The surface this nanobody covers is made of a helix, the strands beside it and short stretches of loop on a bacterial YgiT-type zinc finger domain-containing protein. Alanines and leucines of the helix form a nonpolar patch with a neighboring strand, while several glutamates and an arginine lie around it.

Target sequence: MKCVICKLGETRPGTATITLSRDGTTLVVKGVPASVCANCGEEYVDEGTAARLLRTAEEAARAGVQVDVREYVAA

Starting nanobody: QVQLVESGGGLVQAGGSLRLSCAASGRISSTDPMGWYRQAPGKQRELVAAIIGEDFTDYGDFVKGRFTISRGNAKNTVYLQMNSLSVEDTAVYYCAARKHFINLDKLSNPNRWEYWGQGTQVTVSS

The predicted pose of the binder on its target:
Amino acid sequence: MKCVICKLGETRPGTATITLSRDGTTLVVKGVPASVCANCGEEYVDEGTAARLLRTAEEAARAGVQVDVREYVAA
Amino acid sequence: QVQLVESGGGLVQAGGSLRLSCAASGRISSTDPMGWYRQAPGKQRELVAAIIGEDFTDYGDFVKGRFTISRGNAKNTVYLQMNSLSVEDTAVYYCAARKHFINLDKLSNPNRWEYWGQGTQVTVSS
């Protein structure tokens, strides 16, 4: 798709590293599926994937996790 | 298309409080960032606060715990509670939104936001 930020590049399938922080908890998720702009590098994570990441970070915070680094796991 | 409408600005005495509201028209998911920027005369727009979901928040360094961003039950509304205001907080405050998830730390760059409100003036008198 055409990048909505730079308006010049097309996105390609790729991955992103996403960092989420709340309430003293930091979650880093590597290998998150994303569409990445070939021109500016903007990373687009779809709504379903983003919702899973937020739920995971919320669960980690409830469990008292301070820092966790993991690979993205589909479904 | 998303349209953003700010309200709650006005004149307030130093040390006082104001609550800004921003309502989005159109579809905004809870995973889509919303936030507040401000611009004082002669200065660049700067991030005041950003929120993803209900609890993933970031603030500009100048906020120093005085402001709180929150998101309404409908997810289409974001609020900024501003306490302990000083004359340095005088600015036009803009609501912003983005339809794609991104790490919070990238939201201090105004070029990463897709939609902007018209702005609401906040004036703090000494």
């Amino acid at each position: 798709m055409k990048c909505v930020i730079c308006k010049l590049g097309e996105t390609r399938p790729g991955t992103a590293t996403i960092t989420l922080s709340r309430d003293g908890t930091t979650l880093v998720v590597k290998g998150v599926p994303a569409s990445v702009c070939a021109n500016c590098g903007e990373e687009y994570v779809d709504e379903g994937t983003a919702a899973r990441l937020l739920r995971t970070a919320e669960e980690a915070a409830r469990a008292g996790v301070q820092v966790d680094v993991r690979e993205y796991v589909a479904a | 298309q998303v349209q953003l409408v700010e309200s709650g600005g006005g004149l307030v005495q130093a040390g006082g409080s104001l609550r800004l509201s921003c309502a989005a028209s159109g579809r905004i998911s809870s995973t889509d960032p919303m936030g507040w920027y401000r611009q004082a005369p002669g200065k660049q727009r700067e991030l005041v606060a950003a929120i993803i979901g209900e609890d993933f928040t970031d603030y500009g360094d100048f906020v120093k715990g005085r402001f709180t961003i929150s998101r309404g039950n409908a997810k289409n509304t974001v609020y900024l509670q501003m306490n302990s205001l000083s004359v340095e907080d005088t600015a036009v405050y803009y609501c912003a939104a983005r339809k794609h998830f991104i790490n919070l730390d990238k939201l201090s760059n105004p070029n990463r936001w897709e939609y902007w409100g018209q702005g609401t003036q906040v004036t703090v008198s000494s």

Residues are numbered sequentially along each chain, not by an antibody scheme. The nanobody's CDR1 loop meets the helix, CDR2 spans the helix and target R22, and CDR3 reaches the strands around target I18 and E43. Every structure and every change in binding described here comes from computation, not measurement. Each variant is compared with its parent, the best design up to that point.

In silico, T31W in CDR1 should lower affinity for the target. The parent's small threonine rests against target A50, A51 and L54 on the helix. The tryptophan cannot be placed reliably, so a lack of room for its ring is plausible but unproven.

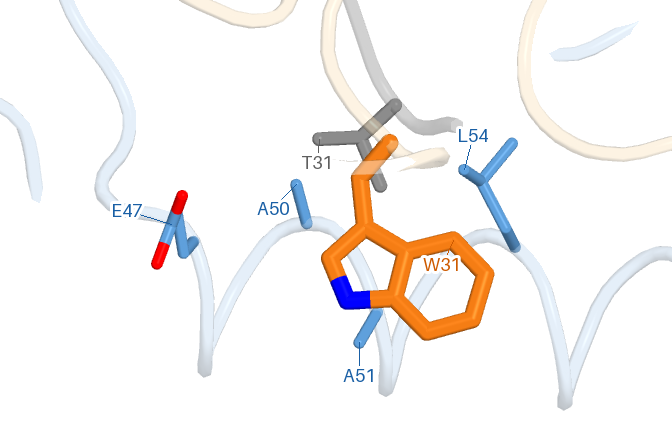
T31W beside target E47, A50, A51 and L54, with the old side chain in gray, the new one in orange and the target's residues in blue. These views use one predicted model apiece and draw its polar contacts as dashes; the description keeps to bonds found in a majority of the models.

The F101M variant, edited in CDR3, is predicted to outperform the parent in binding. Phenylalanine lies against target I18, L20, V45 and A50, whereas methionine only grazes target E42 and V45. The benefit may be indirect, since binder R98 gains packing against target I5 and E42 and a hydrogen bond to the target E43 backbone. F101M is carried forward.

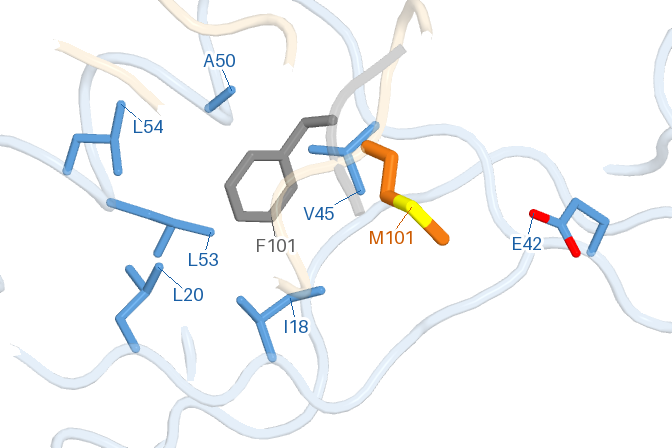
F101M among target I18, L20, E42, V45 and A50.

The modeled complex suggests that R98T in CDR3 loosens binding. Arginine packs against target I5, E42 and Y44, forms a salt bridge with E42 and hydrogen-bonds to the E43 backbone. Threonine, short and neutral, keeps no lasting contact.

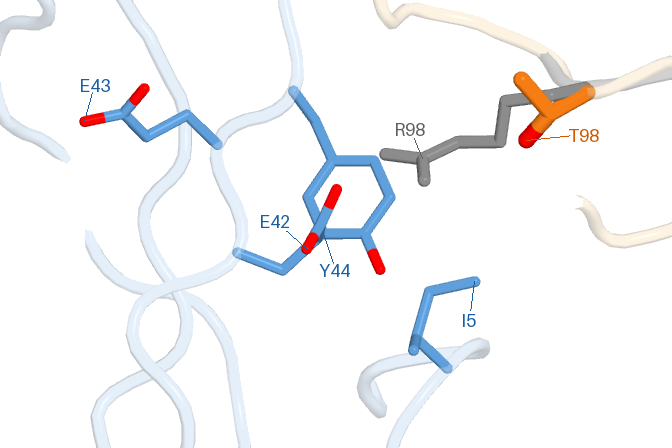
R98T with target I5, E42, E43 and Y44.

For N103Y in CDR3, the model predicts greatly impaired binding. Asparagine touches target I18 and hydrogen-bonds to the target T19 backbone, while tyrosine merely leans on T19. Binder M101 gains helix contacts, but binder R98 loses those it recently acquired. A small amide seems to suit this strand better than a ring.

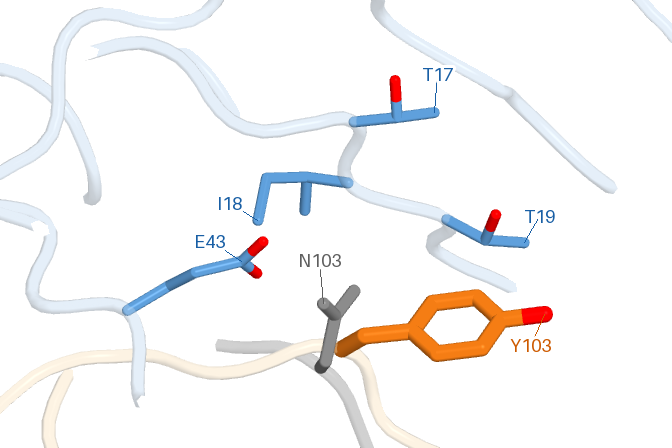
N103Y with target T17, I18, T19 and E43.

In silico, R98W should lower affinity sharply. Tryptophan finds packing against target V4, I5 and Y44 but gives up the salt bridge to target E42 and the hydrogen bond to E43. Nonpolar bulk is apparently a poor substitute for these polar interactions.

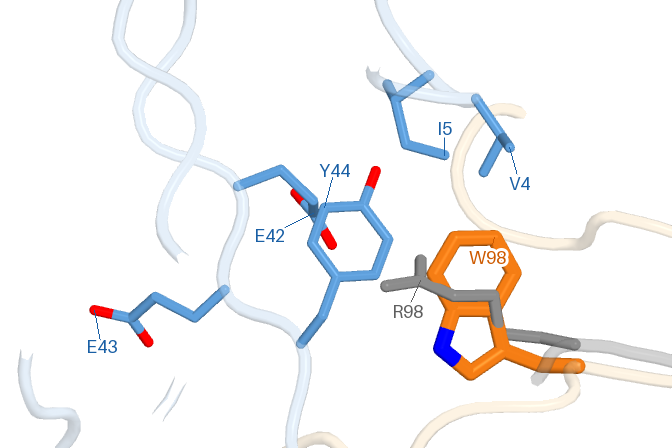
R98W with target V4, I5, E42, E43 and Y44.

The D55G variant, edited in CDR2, is expected to bind better than the parent. Aspartate forms a salt bridge with target R22 but also sits near the negative charge of target E58. Glycine hardly reaches R22, so relief of repulsion, or perhaps added backbone freedom, may outweigh the lost bridge. D55G joins F101M in the parent.

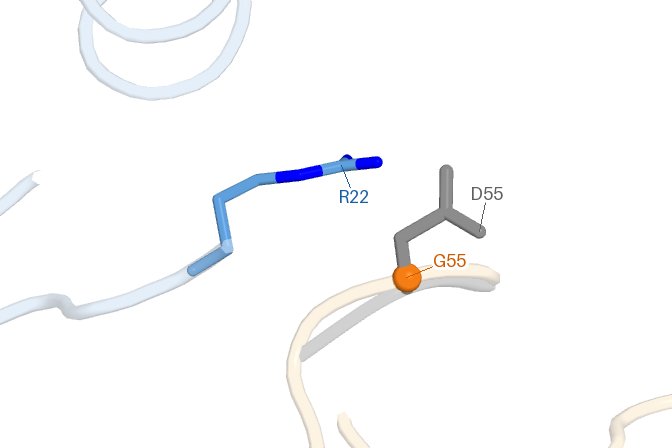
D55G beside target R22.

The modeled complex suggests that E114Y in CDR3 weakens binding. Glutamate touches target V4, and tyrosine extends the contact to target I5. CDR2 also gains contacts, but binder R98 stops packing against target I5 and E42, and binder S29 against target E47. The ring may compete with R98 for space.

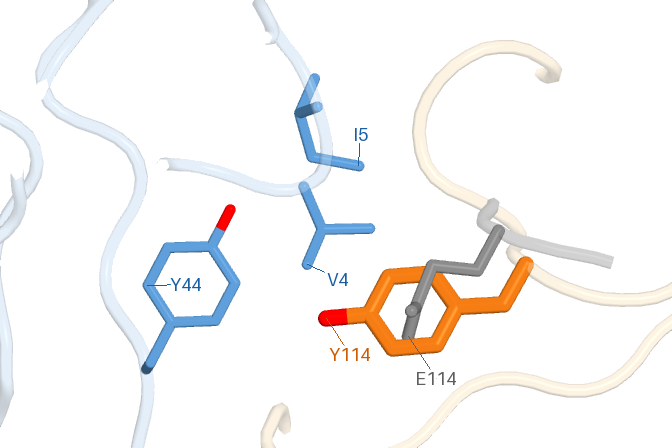
E114Y with target V4, I5 and Y44.

For R98Y, the model predicts severely impaired binding. Tyrosine lies against target V4 and I5, without arginine's salt bridge or hydrogen bond. With threonine, tryptophan and tyrosine all falling short, this position appears to need a long, positively charged hydrogen-bond donor.

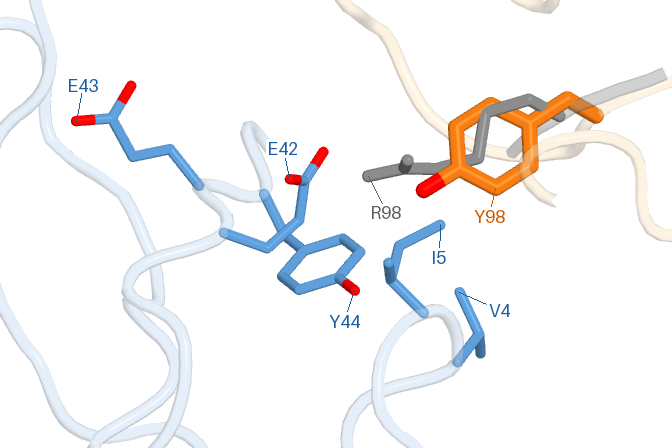
R98Y with target V4, I5, E42, E43 and Y44.

In silico, I102F in CDR3 should reduce affinity. Isoleucine nestles among target I18, L20, A50 and L53, where strand meets helix. Phenylalanine rests on target E42 instead, suggesting that its ring does not fit the nonpolar patch from this position.

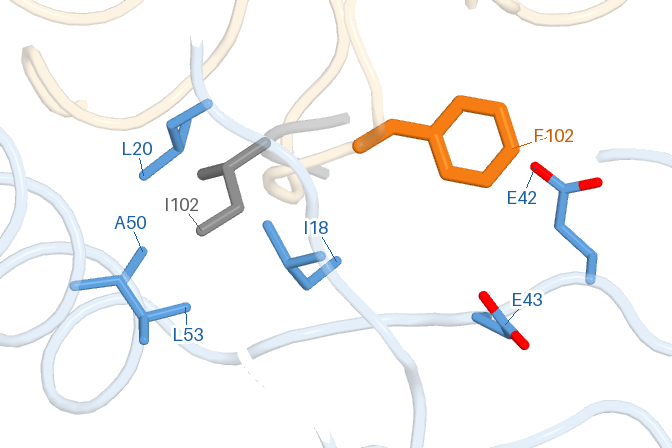
I102F with target I18, L20, E42, A50 and L53.

The F56Q variant, edited in CDR2, is predicted to underperform the parent in binding. Phenylalanine spans target L20, R22, L54, A57 and E58. Glutamine keeps only L54 and adds a hydrogen bond to the target S21 backbone, probably too little to repay the lost packing.

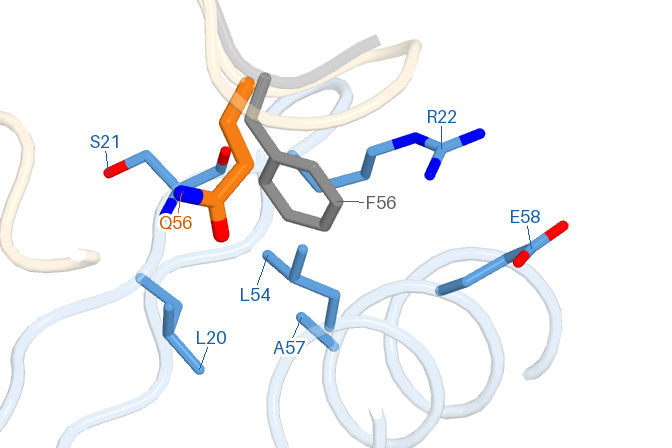
F56Q with target L20, S21, R22, L54, A57 and E58.

The modeled complex suggests that D105Y in CDR3 tightens binding. Aspartate makes no stable contact, whereas tyrosine settles against target T19. The edit seems to enlarge the interface without costing an existing contact, and it is kept alongside F101M and D55G.

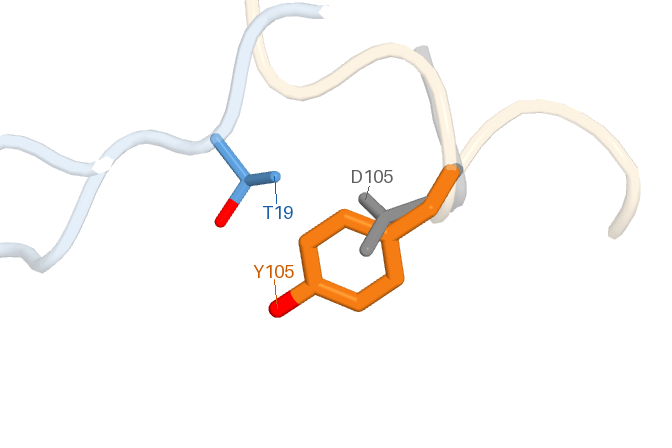
D105Y beside target T19.

For H100Y in CDR3, the model predicts impaired binding. Histidine packs against target Y44, and its backbone hydrogen-bonds to that of target V45. Tyrosine touches target M1, Y44, V45 and D46, but the backbone bond passes to binder M101, and binder R98 loses packing and its hydrogen bond. The larger ring may shift the loop.

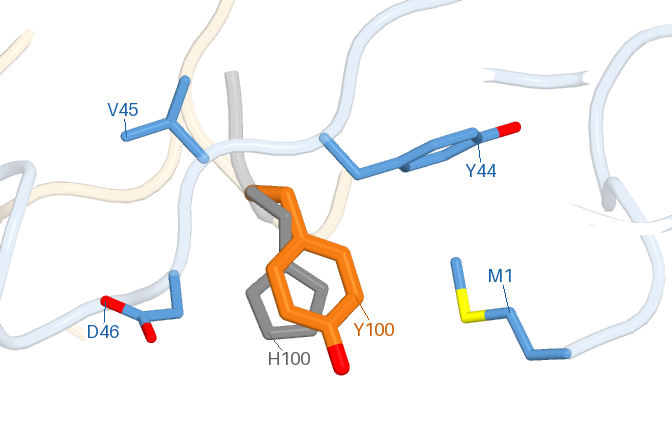
H100Y with target M1, Y44, V45 and D46.

In silico, N103Q should lower affinity. In this parent, asparagine hydrogen-bonds to the backbone at target T17 and T19. Glutamine packs against target I18 and T19 but retains only the T17 bond. Keeping the amide appears less costly than introducing tyrosine, yet the extra methylene probably spoils the geometry.

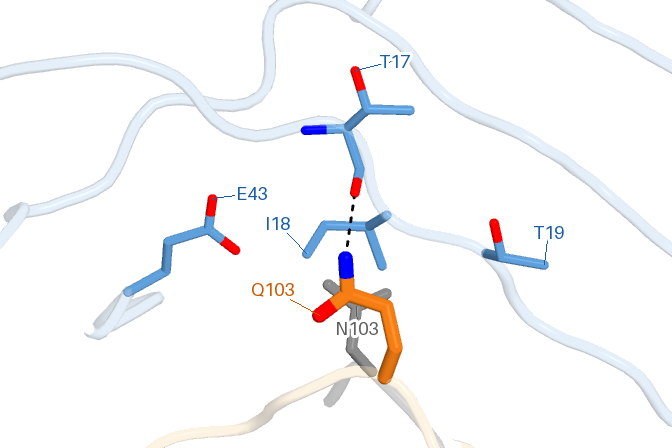
N103Q with target T17, I18, T19 and E43.

The H100L variant is expected to bind less well than the parent. Leucine keeps histidine's contact with target Y44 and adds target V45 and D46. As with tyrosine, however, the backbone bond moves to binder M101 and binder R98 loses contacts. Size alone is therefore an unlikely cause, and histidine may specifically support the loop's alignment.

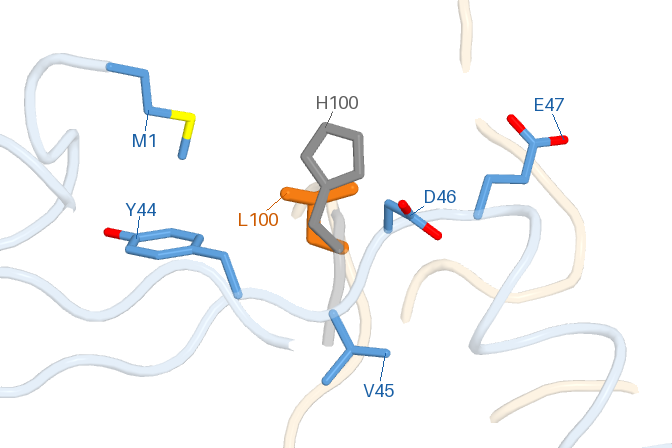
H100L with target Y44, V45, D46 and E47.

The modeled complex suggests that R112E in CDR3 loosens binding. Arginine forms a salt bridge with target E42, and glutamate puts a like charge there instead. Attraction presumably turns to repulsion, and binder R98 also loses contacts in the same area.

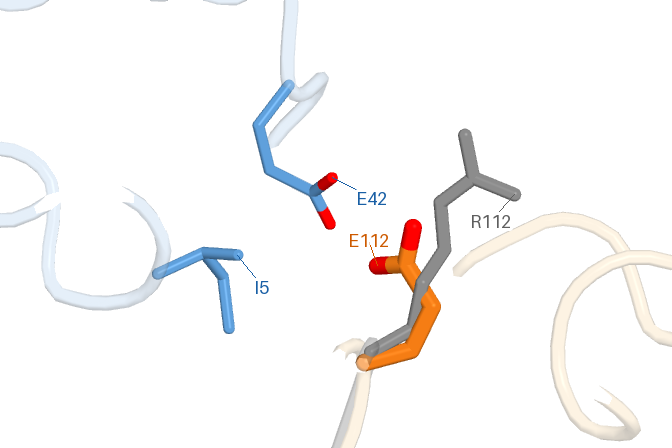
R112E with target I5 and E42.

For Y105I, the model predicts weaker binding. Tyrosine rests on target T19, but isoleucine, like the original aspartate, finds no steady partner. The ring's reach and flat face seem to matter more than hydrophobicity alone.

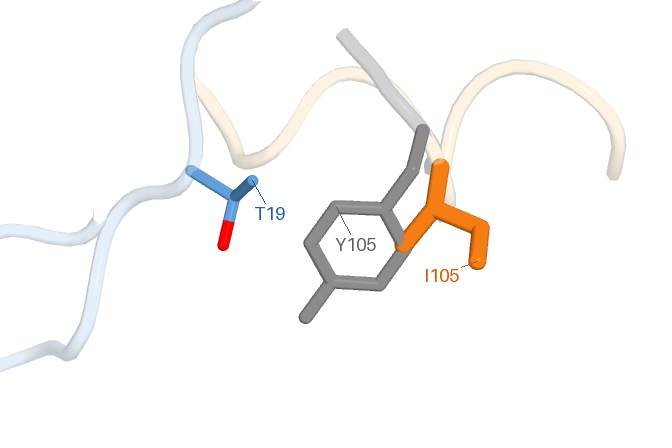
Y105I beside target T19.

In silico, I102F, now made in the parent carrying D105Y, should again lower affinity. Isoleucine contacts target I18, A50 and L53, while phenylalanine only brushes target E42 and E43. In both backgrounds the ring leaves the nonpolar patch, which supports a mismatch in shape.

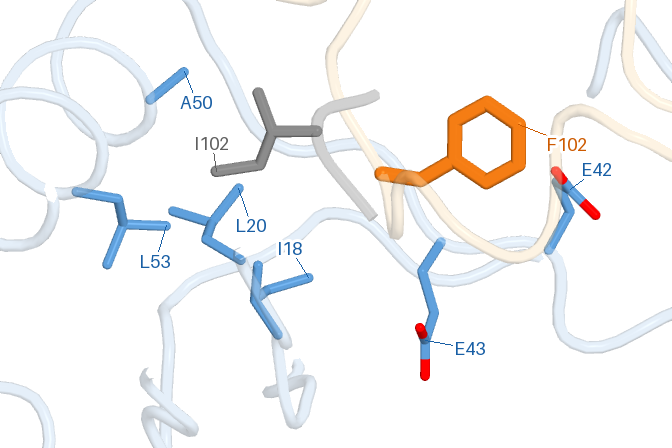
I102F with target I18, E42, E43, A50 and L53.

The F56K variant is predicted to bind far less well than the parent. Lysine lies along target L20, S21 and R22 and hydrogen-bonds to the S21 backbone, but abandons phenylalanine's contacts with target L54, A57 and E58. Leaving the helix entirely and bringing a positive charge near target R22 may explain why it costs more than glutamine.

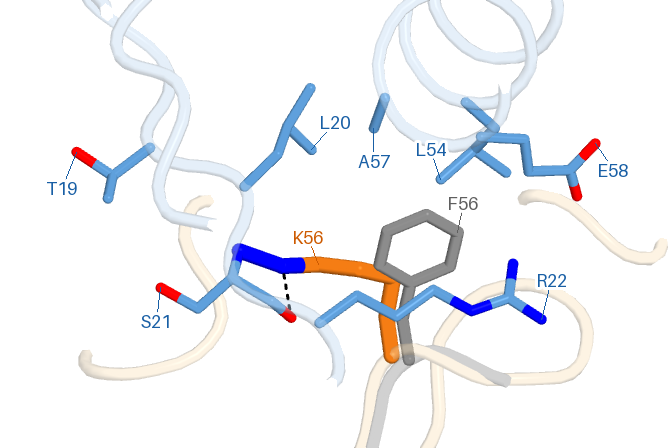
F56K with target L20, S21, R22, L54, A57 and E58.

The modeled complex suggests that G55D, which restores the starting residue, weakens binding. Where glycine only skims target R22, aspartate regains the salt bridge, along with its proximity to target E58. The result agrees with D55G and suggests that a salt bridge must be judged together with the charges around it.

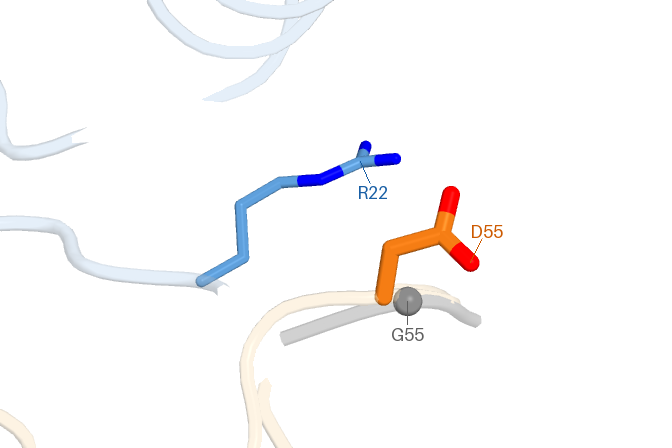
G55D beside target R22.

The best design overall carries D55G, F101M and D105Y. It is predicted to bind far better than the starting nanobody, and its interface is modeled with confidence.

Final nanobody: QVQLVESGGGLVQAGGSLRLSCAASGRISSTDPMGWYRQAPGKQRELVAAIIGEGFTDYGDFVKGRFTISRGNAKNTVYLQMNSLSVEDTAVYYCAARKHMINLYKLSNPNRWEYWGQGTQVTVSS

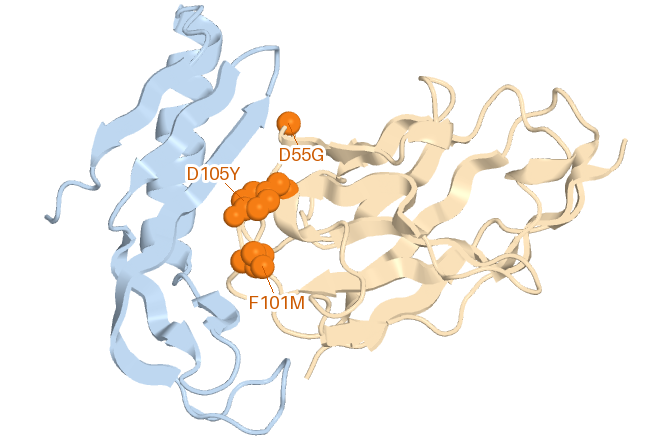
The whole final complex, with the target in pale blue, the binder in pale orange and the side chains changed by D55G, F101M and D105Y as orange spheres.

The predictions favor a binder that covers the target's nonpolar patch with well-fitted side chains: a small T31 against the helix, an aromatic F56 spanning helix and strand, and a branched I102 between them. Along the target's T17 to T19 strand, they favor the short amide of binder N103 for backbone hydrogen bonds and the ring of binder Y105 for packing. Target E42 and E43 call for positive partners, supplied by binder R98, R112 and the untested K106. Histidine at binder position 100 and methionine at 101 appear to help keep R98 seated, and glycine is preferred to aspartate at 55.

The edits to avoid are those that put negative charge near target E42 or E58, large rings at binder positions 31, 98, 102, 103 or 114, or flexible polar side chains at 56. Extra contact at one position is a poor guide by itself, because it often comes with a loss of R98 packing or a shift in CDR3's backbone pairing with the target.